A minibinder against the Tse2 toxin domain

The binder covers a patch of strands and loops on a Tse2 ADP-ribosyltransferase toxin domain-containing protein from Gammaproteobacteria. The patch takes in a strand near the start of the target chain, a pair of lysines, a proline-containing loop and a further loop that leads into a helix. All structures and outcomes here are computed predictions, and none has been measured in an experiment.

Target sequence: MHTPIEFYVKLPADLFRGGTPTKHKFDYLRTMPPRKEDQTYDVKINPASGMIDHTTGGLSMFNAPNYGFGQDWWVIPAGTKLPPEFTLSKDLTDGKFRGHYTIRALVDMHESTWKKKLSEWADKHAVHINQFKKVVNNV

Starting binder, 66 residues: QPDLRAVLDEILAFAKANNIVLDPNDDDDVENFYLGMLAYGLQRGDPSARKKLDEFPPEKAAALRQ

Computed backbone of the complex, before any changes:
Amino acid sequence: MHTPIEFYVKLPADLFRGGTPTKHKFDYLRTMPPRKEDQTYDVKINPASGMIDHTTGGLSMFNAPNYGFGQDWWVIPAGTKLPPEFTLSKDLTDGKFRGHYTIRALVDMHESTWKKKLSEWADKHAVHINQFKKVVNNV
Amino acid sequence: QPDLRAVLDEILAFAKANNIVLDPNDDDDVENFYLGMLAYGLQRGDPSARKKLDEFPPEKAAALRQ
């Protein structure tokens, strides 16, 4: 569980999320019905309604890639504004996951709405890390 | 289009109460955050949030009514 320390309406730094060579994974959301014993989820869903409980988590991003987990990282640049229903937390972290941030919703919404909004946002703003490095190095 | 300067103190007070970093001089950040505040109020059934949201252009308001 990641404890938020501070919240933002736009990215305070370049932030990274693992994906594939051709696609970001901002539409990939691990959801679970509320369960006492299940700790491996991005956010919980109310099973009766299909609504995401916005207080239970969100999508992880990091302030750097970790090439031990893969080569295909997708970057949202610093200053990029979130959709208005979302906020970004900087999270308190111990150990090896320094620089952890979470995209969180401000309201409950259906899982399909969440995926659509974040996927459309990321389609517009996310850049594969190799392309991001190319732009930065040509300044 | 609402006058965000008229409600800026309310916006900033809400941001401070929730540990949200907000630049009051960035009009787009303030507007985007205010829309989020209204979405929050709408979900809680606050009739003033609906009224205030109706002051925005339809394209900005329509996304939040989903």

The first step is N19Y/D29Q. The binder's Asn19, in a loop, forms a backbone hydrogen bond with target Phe7, while Asp29, in helix 2, lies against target Val9 and makes salt bridges with Lys10 and Lys81. The variant scores below the starting design and is dropped. It cannot be placed reliably on the target, so its contacts are unknown. Removing a negative charge beside the lysines is a plausible cost, though the tyrosine may contribute.

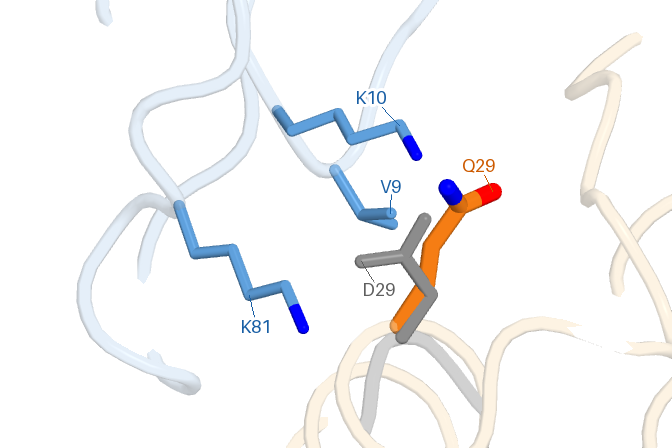
D29Q, laid onto the earlier design's pose, with the old side chain in gray, the new one in orange and target Val9, Lys10 and Lys81 in blue. Each close-up shows one of several predicted models, with close polar atoms joined by dashes; the description keeps to bonds found in a majority of the models.

Q43K replaces a helix 2 glutamine that rests on target Val107 and Asp108 and hydrogen bonds to the Asp108 backbone. The result is expected to be a weaker binder than the start, and no dependable binding arrangement emerges. A lysine might seem a good partner for aspartate, but it probably cannot reproduce the fit of the glutamine amide against the backbone.

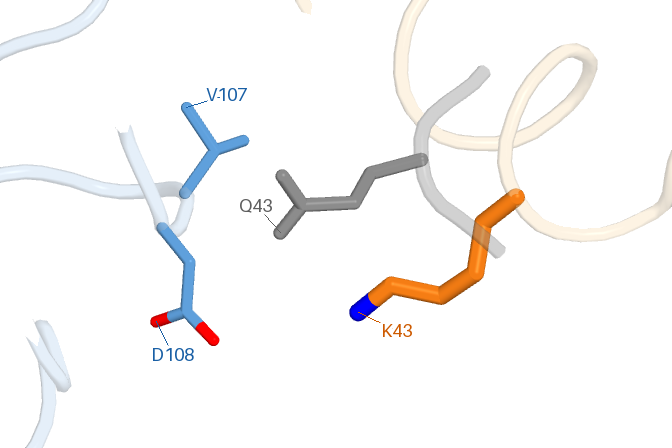
Q43K, laid onto the earlier design's pose, beside target Val107 and Asp108.

Next comes V21K/D29E/F33V. Val21, in the binder's loop, touches target Glu6 and Tyr8 and pairs its backbone with Phe7. Asp29 bridges the target lysines, and Phe33, in helix 2, sits on target Val9. This design scores far above the start and becomes the best design so far. Lys21 keeps the backbone bond and the Tyr8 contact, Glu29 keeps the salt bridge to Lys10 but not to Lys81, and Val33 still meets Val9. Nearby binder residues also lose contacts, so the contacts alone do not explain the gain. A smaller residue at 33 may let the helix seat more comfortably, but the replacements cannot be credited separately.

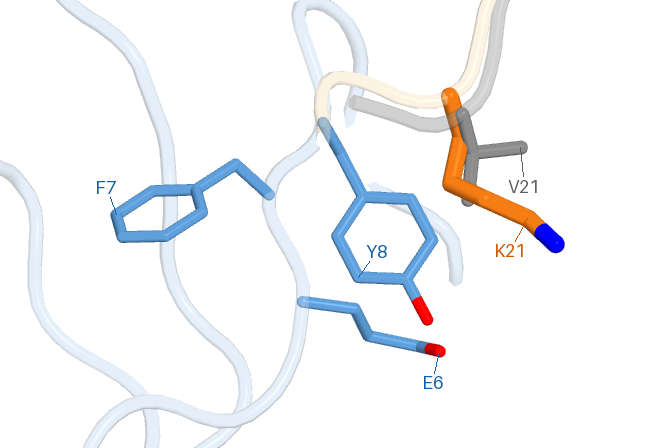
V21K with target Glu6, Phe7 and Tyr8.

On that background, I20L/R50E changes a loop isoleucine that only grazes target Phe7, Val9 and Thr87, and a helix 3 arginine with no consistent target contact. The pair is expected to make a stronger binder and is carried forward. Leu20 settles against Val9 and Thr87, although the binder's Asn19 loses its hydrogen bonds to the target strand. Glu50 likewise finds no lasting partner. Closer packing at 20 could be responsible, as could the shift in overall charge.

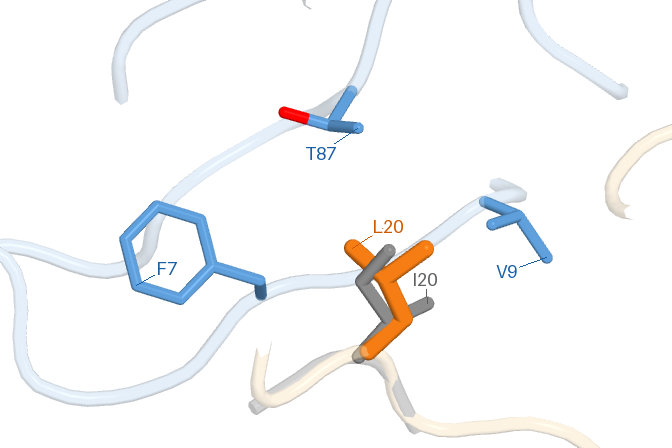
I20L among target Phe7, Val9 and Thr87.

N32Q lengthens a helix 2 side chain that hydrogen bonds to the backbone of target Leu82 and touches Pro84. It scores above the best design so far and is kept. Gln32 preserves both interactions and also reaches target Val9 and Lys81. Nearby, the binder's Asp28 gains a salt bridge to Lys81, and Leu20 shifts from Val9 to Phe7. The extra methylene probably lets the same amide hold its bond while filling more of the interface.

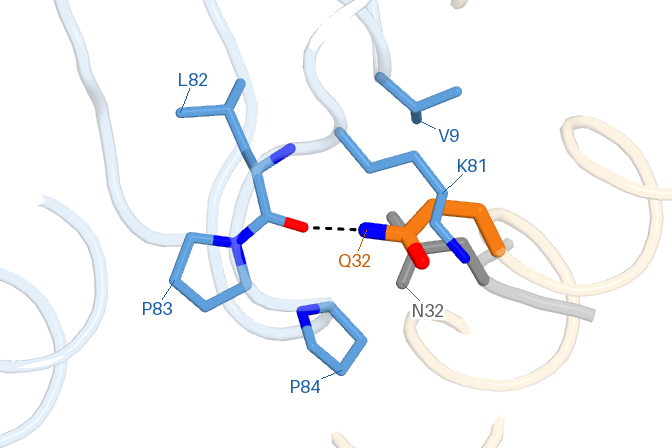
N32Q with target Val9 and the stretch from Lys81 to Pro84.

Q43M/L64P alters the glutamine bonded to the backbone of target Asp108, along with a helix 4 leucine that covers target Pro84 and Glu85. A much weaker binder is expected, and neither replacement stays. Met43 touches target Glu85, Val107 and Met109 but has no amide for the hydrogen bond. Pro64 leaves the leucine's site and merely brushes target Lys124, while the binder's Leu20 and Gln32 also lose packing. Either replacement could be costly, and proline may additionally distort the end of the helix.

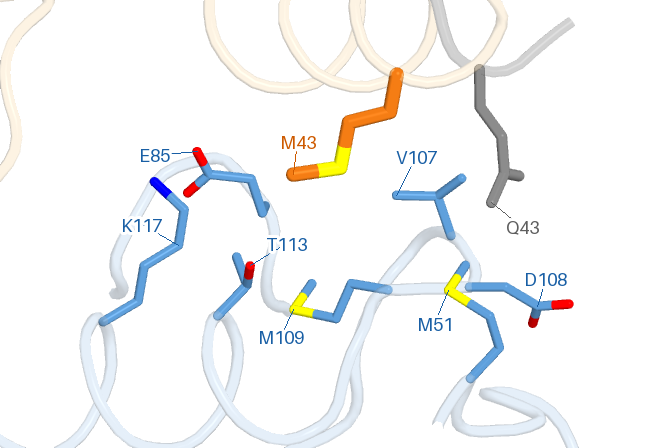
Q43M with nearby target residues, including Glu85, Val107, Asp108 and Met109.

The following step is L20A/K21V/L35W. The binder's Leu20 lies on target Phe7 and Thr87. Lys21 runs along target Glu6 to Tyr8, here with a salt bridge to Glu6, and Leu35, in helix 2, meets target Pro84. The variant scores far below the best design so far, and its position on the target is uncertain. Alanine offers less packing surface, valine cannot form the salt bridge and tryptophan may crowd Pro84, and any of these could account for the drop.

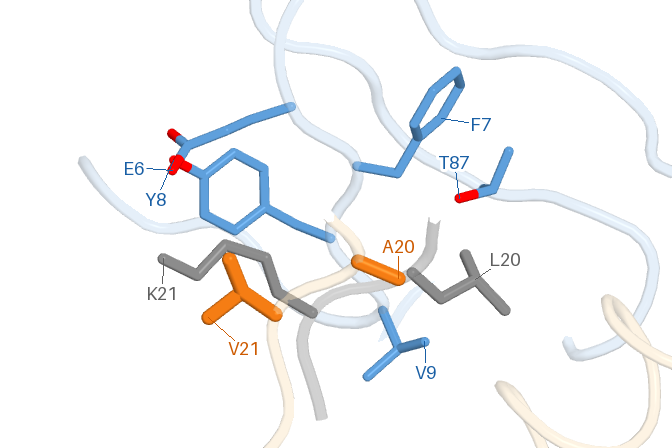
K21V and L20A with target Glu6, Phe7, Tyr8, Val9 and Thr87.

K21Q/D26K/L64Y involves the lysine paired with target Glu6, a loop aspartate paired with target Lys10, and the leucine over target Pro84 and Glu85. This combination is expected to be a much weaker binder and yields no trustworthy complex. Placing a positive charge opposite Lys10 is a likely liability, though the loss of charge at 21 and the added bulk at 64 may matter too.

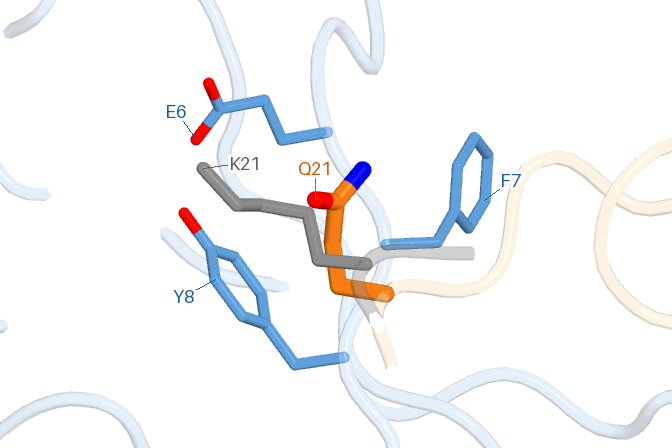
K21Q alongside target Glu6, Phe7 and Tyr8.

A39N changes a helix 2 alanine that makes only glancing contact with target Glu85 and Val107. On its own, it scores far below the best design so far, and the prediction does not settle on a binding mode. Light contact evidently need not mean spare room. Asparagine may be too large or too polar for the gap, and it is also less favorable than alanine in a helix.

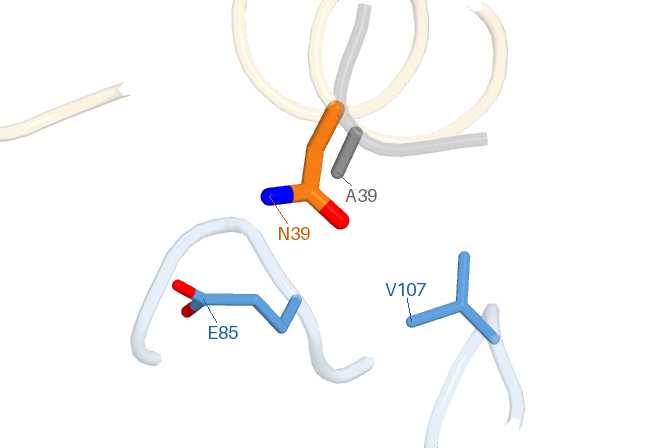
A39N near target Glu85 and Val107.

N19W/K21W puts tryptophans into the binder's loop, where Asn19 now leans on target Phe7 and Lys21 engages Glu6, Phe7 and Tyr8. The expected result is a far weaker binder, with no reliable placement on the target. The large rings may keep the loop from lying along the target strand, and tryptophan cannot pair with the charge of Glu6.

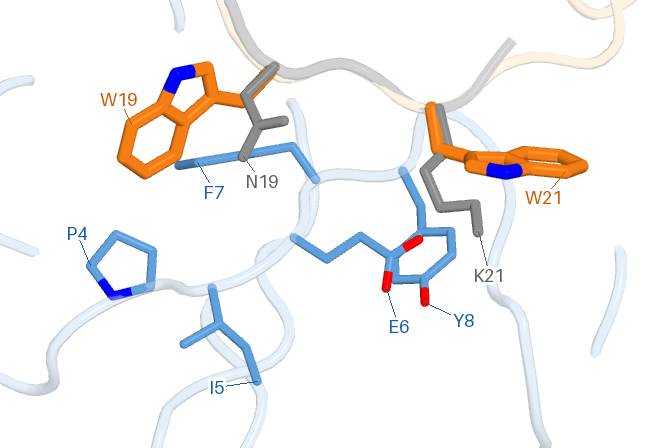
K21W and N19W beside target Pro4 through Tyr8.

In N19F/L35D, the residues replaced are the asparagine on target Phe7 and the leucine on target Pro84. The design scores far below the best design so far. Phe19 and Asp35 touch the same partners, and the binder's Glu31 gains a salt bridge to target Lys81, but Asp28 loses its own and Leu20 comes away from Phe7 and Thr87. A carboxylate is probably a poor match for the nonpolar proline ring, and the phenylalanine may displace its neighbor at 20.

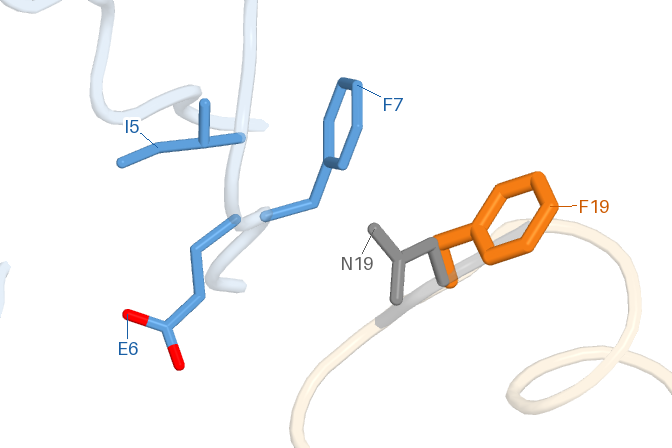
N19F with target Ile5, Glu6 and Phe7.

N18K/L20I is made, like the steps just before it, on the design that gained Gln32. Asn18, in helix 1, is only marginally in contact with target Phe7 and Leu106, while Leu20 rests on Phe7 and Thr87. The variant is expected to be a stronger binder and becomes the best design so far. Lys18 just skims Phe7, Ile20 keeps the leucine's partners, and the binder's Asn19 stops packing against Phe7. These contacts offer no clear explanation. Position 20 has now moved in both directions in favorable steps, each time with another replacement, so neither isoleucine nor leucine is shown to be preferable.

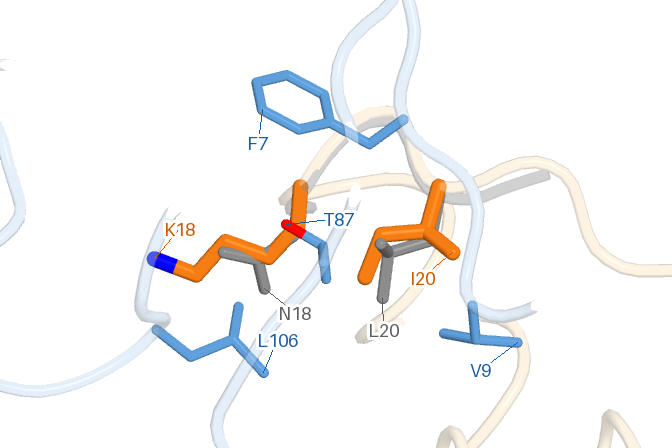
L20I and N18K with target Phe7, Val9, Thr87 and Leu106.

I20A/G36D/Y40E changes that isoleucine on target Phe7 and Thr87, together with helix 2 residues that scarcely reach the target: Gly36, near Pro84 and Leu106, and Tyr40, near Leu106 and Val107. It scores far below the best design so far and gives no convincing bound structure. Trimming position 20 probably sacrifices packing, while the new acids would face mostly nonpolar surface.

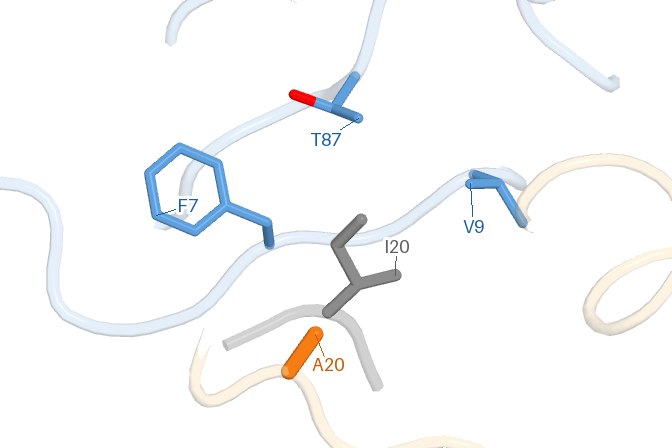
I20A, laid onto the earlier design's pose, with target Phe7, Val9 and Thr87.

Q32M/V33L replaces neighbors in helix 2. Gln32 touches target Val9, Lys81 and Pro84 and bonds to the Leu82 backbone, and Val33 sits on Val9. Together the replacements are expected to give a much weaker binder. Met32 lies against target Pro83 and Pro84 without the hydrogen bond, and Leu33 stays on Val9. Target Lys10 trades its salt bridge with the binder's Asp28 for one with Glu29. The missing amide is a reasonable suspect, though the larger residue at 33 may share the blame.

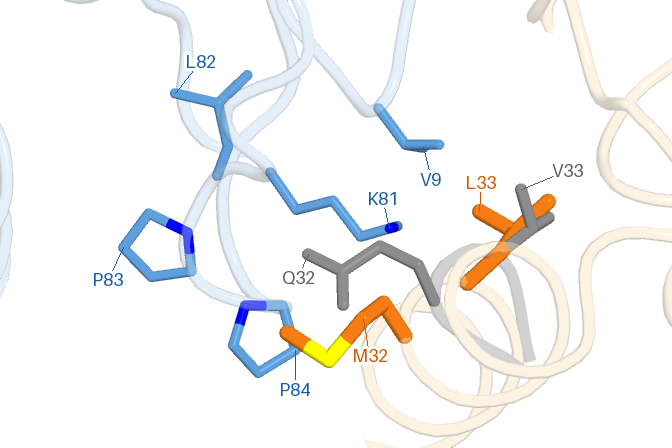
Q32M and V33L with target Val9 and Lys81 through Pro84.

V33L/Q43Y again changes the valine on target Val9, this time with the glutamine on target Val107 and Asp108. The design scores below the best design so far. Leu33 keeps its Val9 contact, and Tyr43 retains both partners and adds target His54. It hydrogen bonds to Asp108, though the glutamine's bond to the backbone is no longer seen. The wider contact may not make up for that change, or leucine may fit less well at 33.

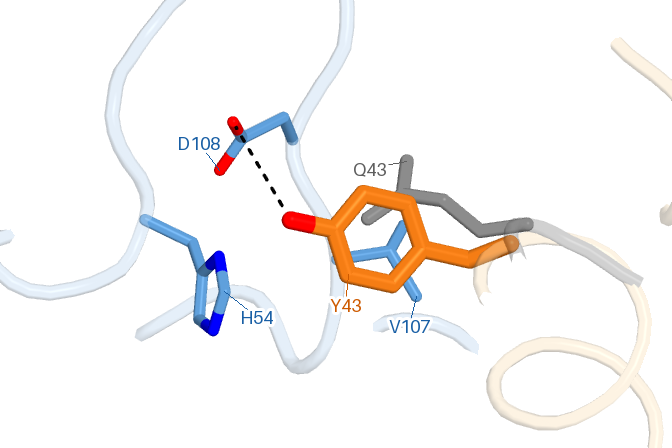
Q43Y with target His54, Val107 and Asp108.

V33W changes only the valine that rests on target Val9. It is expected to be a far weaker binder and is set aside. Trp33 touches Val9 and extends to target Leu106, but the binder's Asp28 loses its salt bridges to Lys10 and Lys81, while Glu29 picks up one to Lys10. The bulky ring probably shifts helix 2 out of its seat. This fits the other results at 33, where designs with phenylalanine or leucine also score below their valine counterparts, albeit with other replacements present.

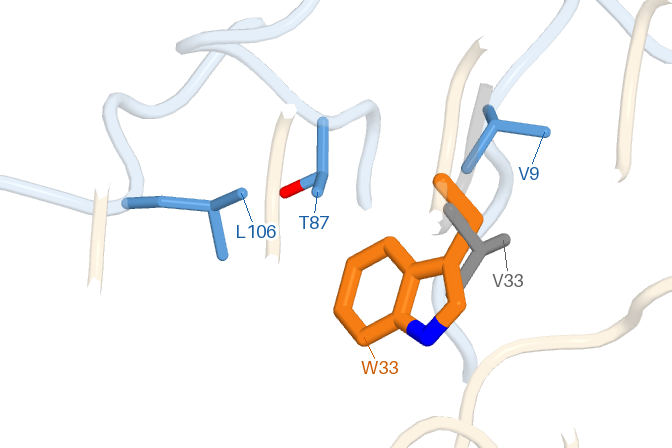
V33W among target Val9, Thr87 and Leu106.

The best design overall is the one produced by N18K/L20I. It differs from the start by N18K/V21K/D29E/N32Q/F33V/R50E, scores far above it and has a confidently predicted interface.

Final binder: QPDLRAVLDEILAFAKAKNIKLDPNDDDEVEQVYLGMLAYGLQRGDPSAEKKLDEFPPEKAAALRQ

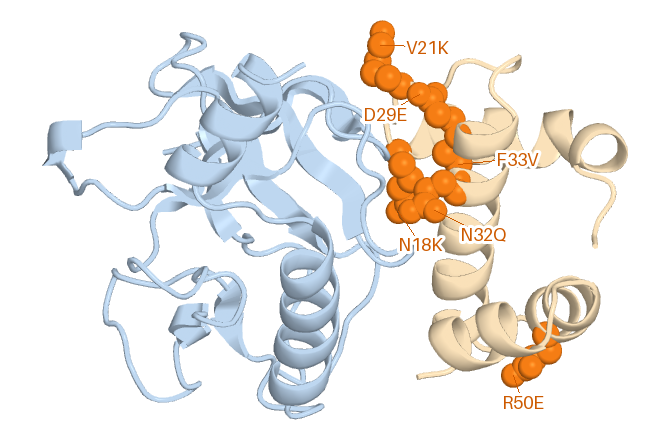
The whole final complex, with the target in pale blue, the binder in pale orange and the side chains that differ from the start as orange spheres.

The predictions favor a binder whose loop at 19 to 21 pairs its backbone with the target strand around Phe7. That loop does well with asparagine at 19, isoleucine or leucine at 20 against target Phe7 and Thr87, and lysine at 21 beside Glu6 and Tyr8. Acidic residues at binder positions 26, 28 and 29 suit target Lys10 and Lys81. Glutamines at 32 and 43 combine packing with hydrogen bonds to the target backbone at Leu82 and Asp108. A compact valine at 33 fits over target Val9, leucines at 35 and 64 cover Pro84, and the backbone of the binder's Ala63 bonds to target Lys117.

The clearest evidence comes from single replacements, which favor glutamine over asparagine at 32, valine over tryptophan at 33, alanine over asparagine at 39 and glutamine over lysine at 43. With less certainty, because the replacements come in groups, the predictions argue against aromatic rings at 19 and 21, alanine at 20, loss of the negative charge at 26 or 29, methionine in place of either glutamine, acids at 35, 36 and 40, tryptophan at 35, and proline or tyrosine at 64.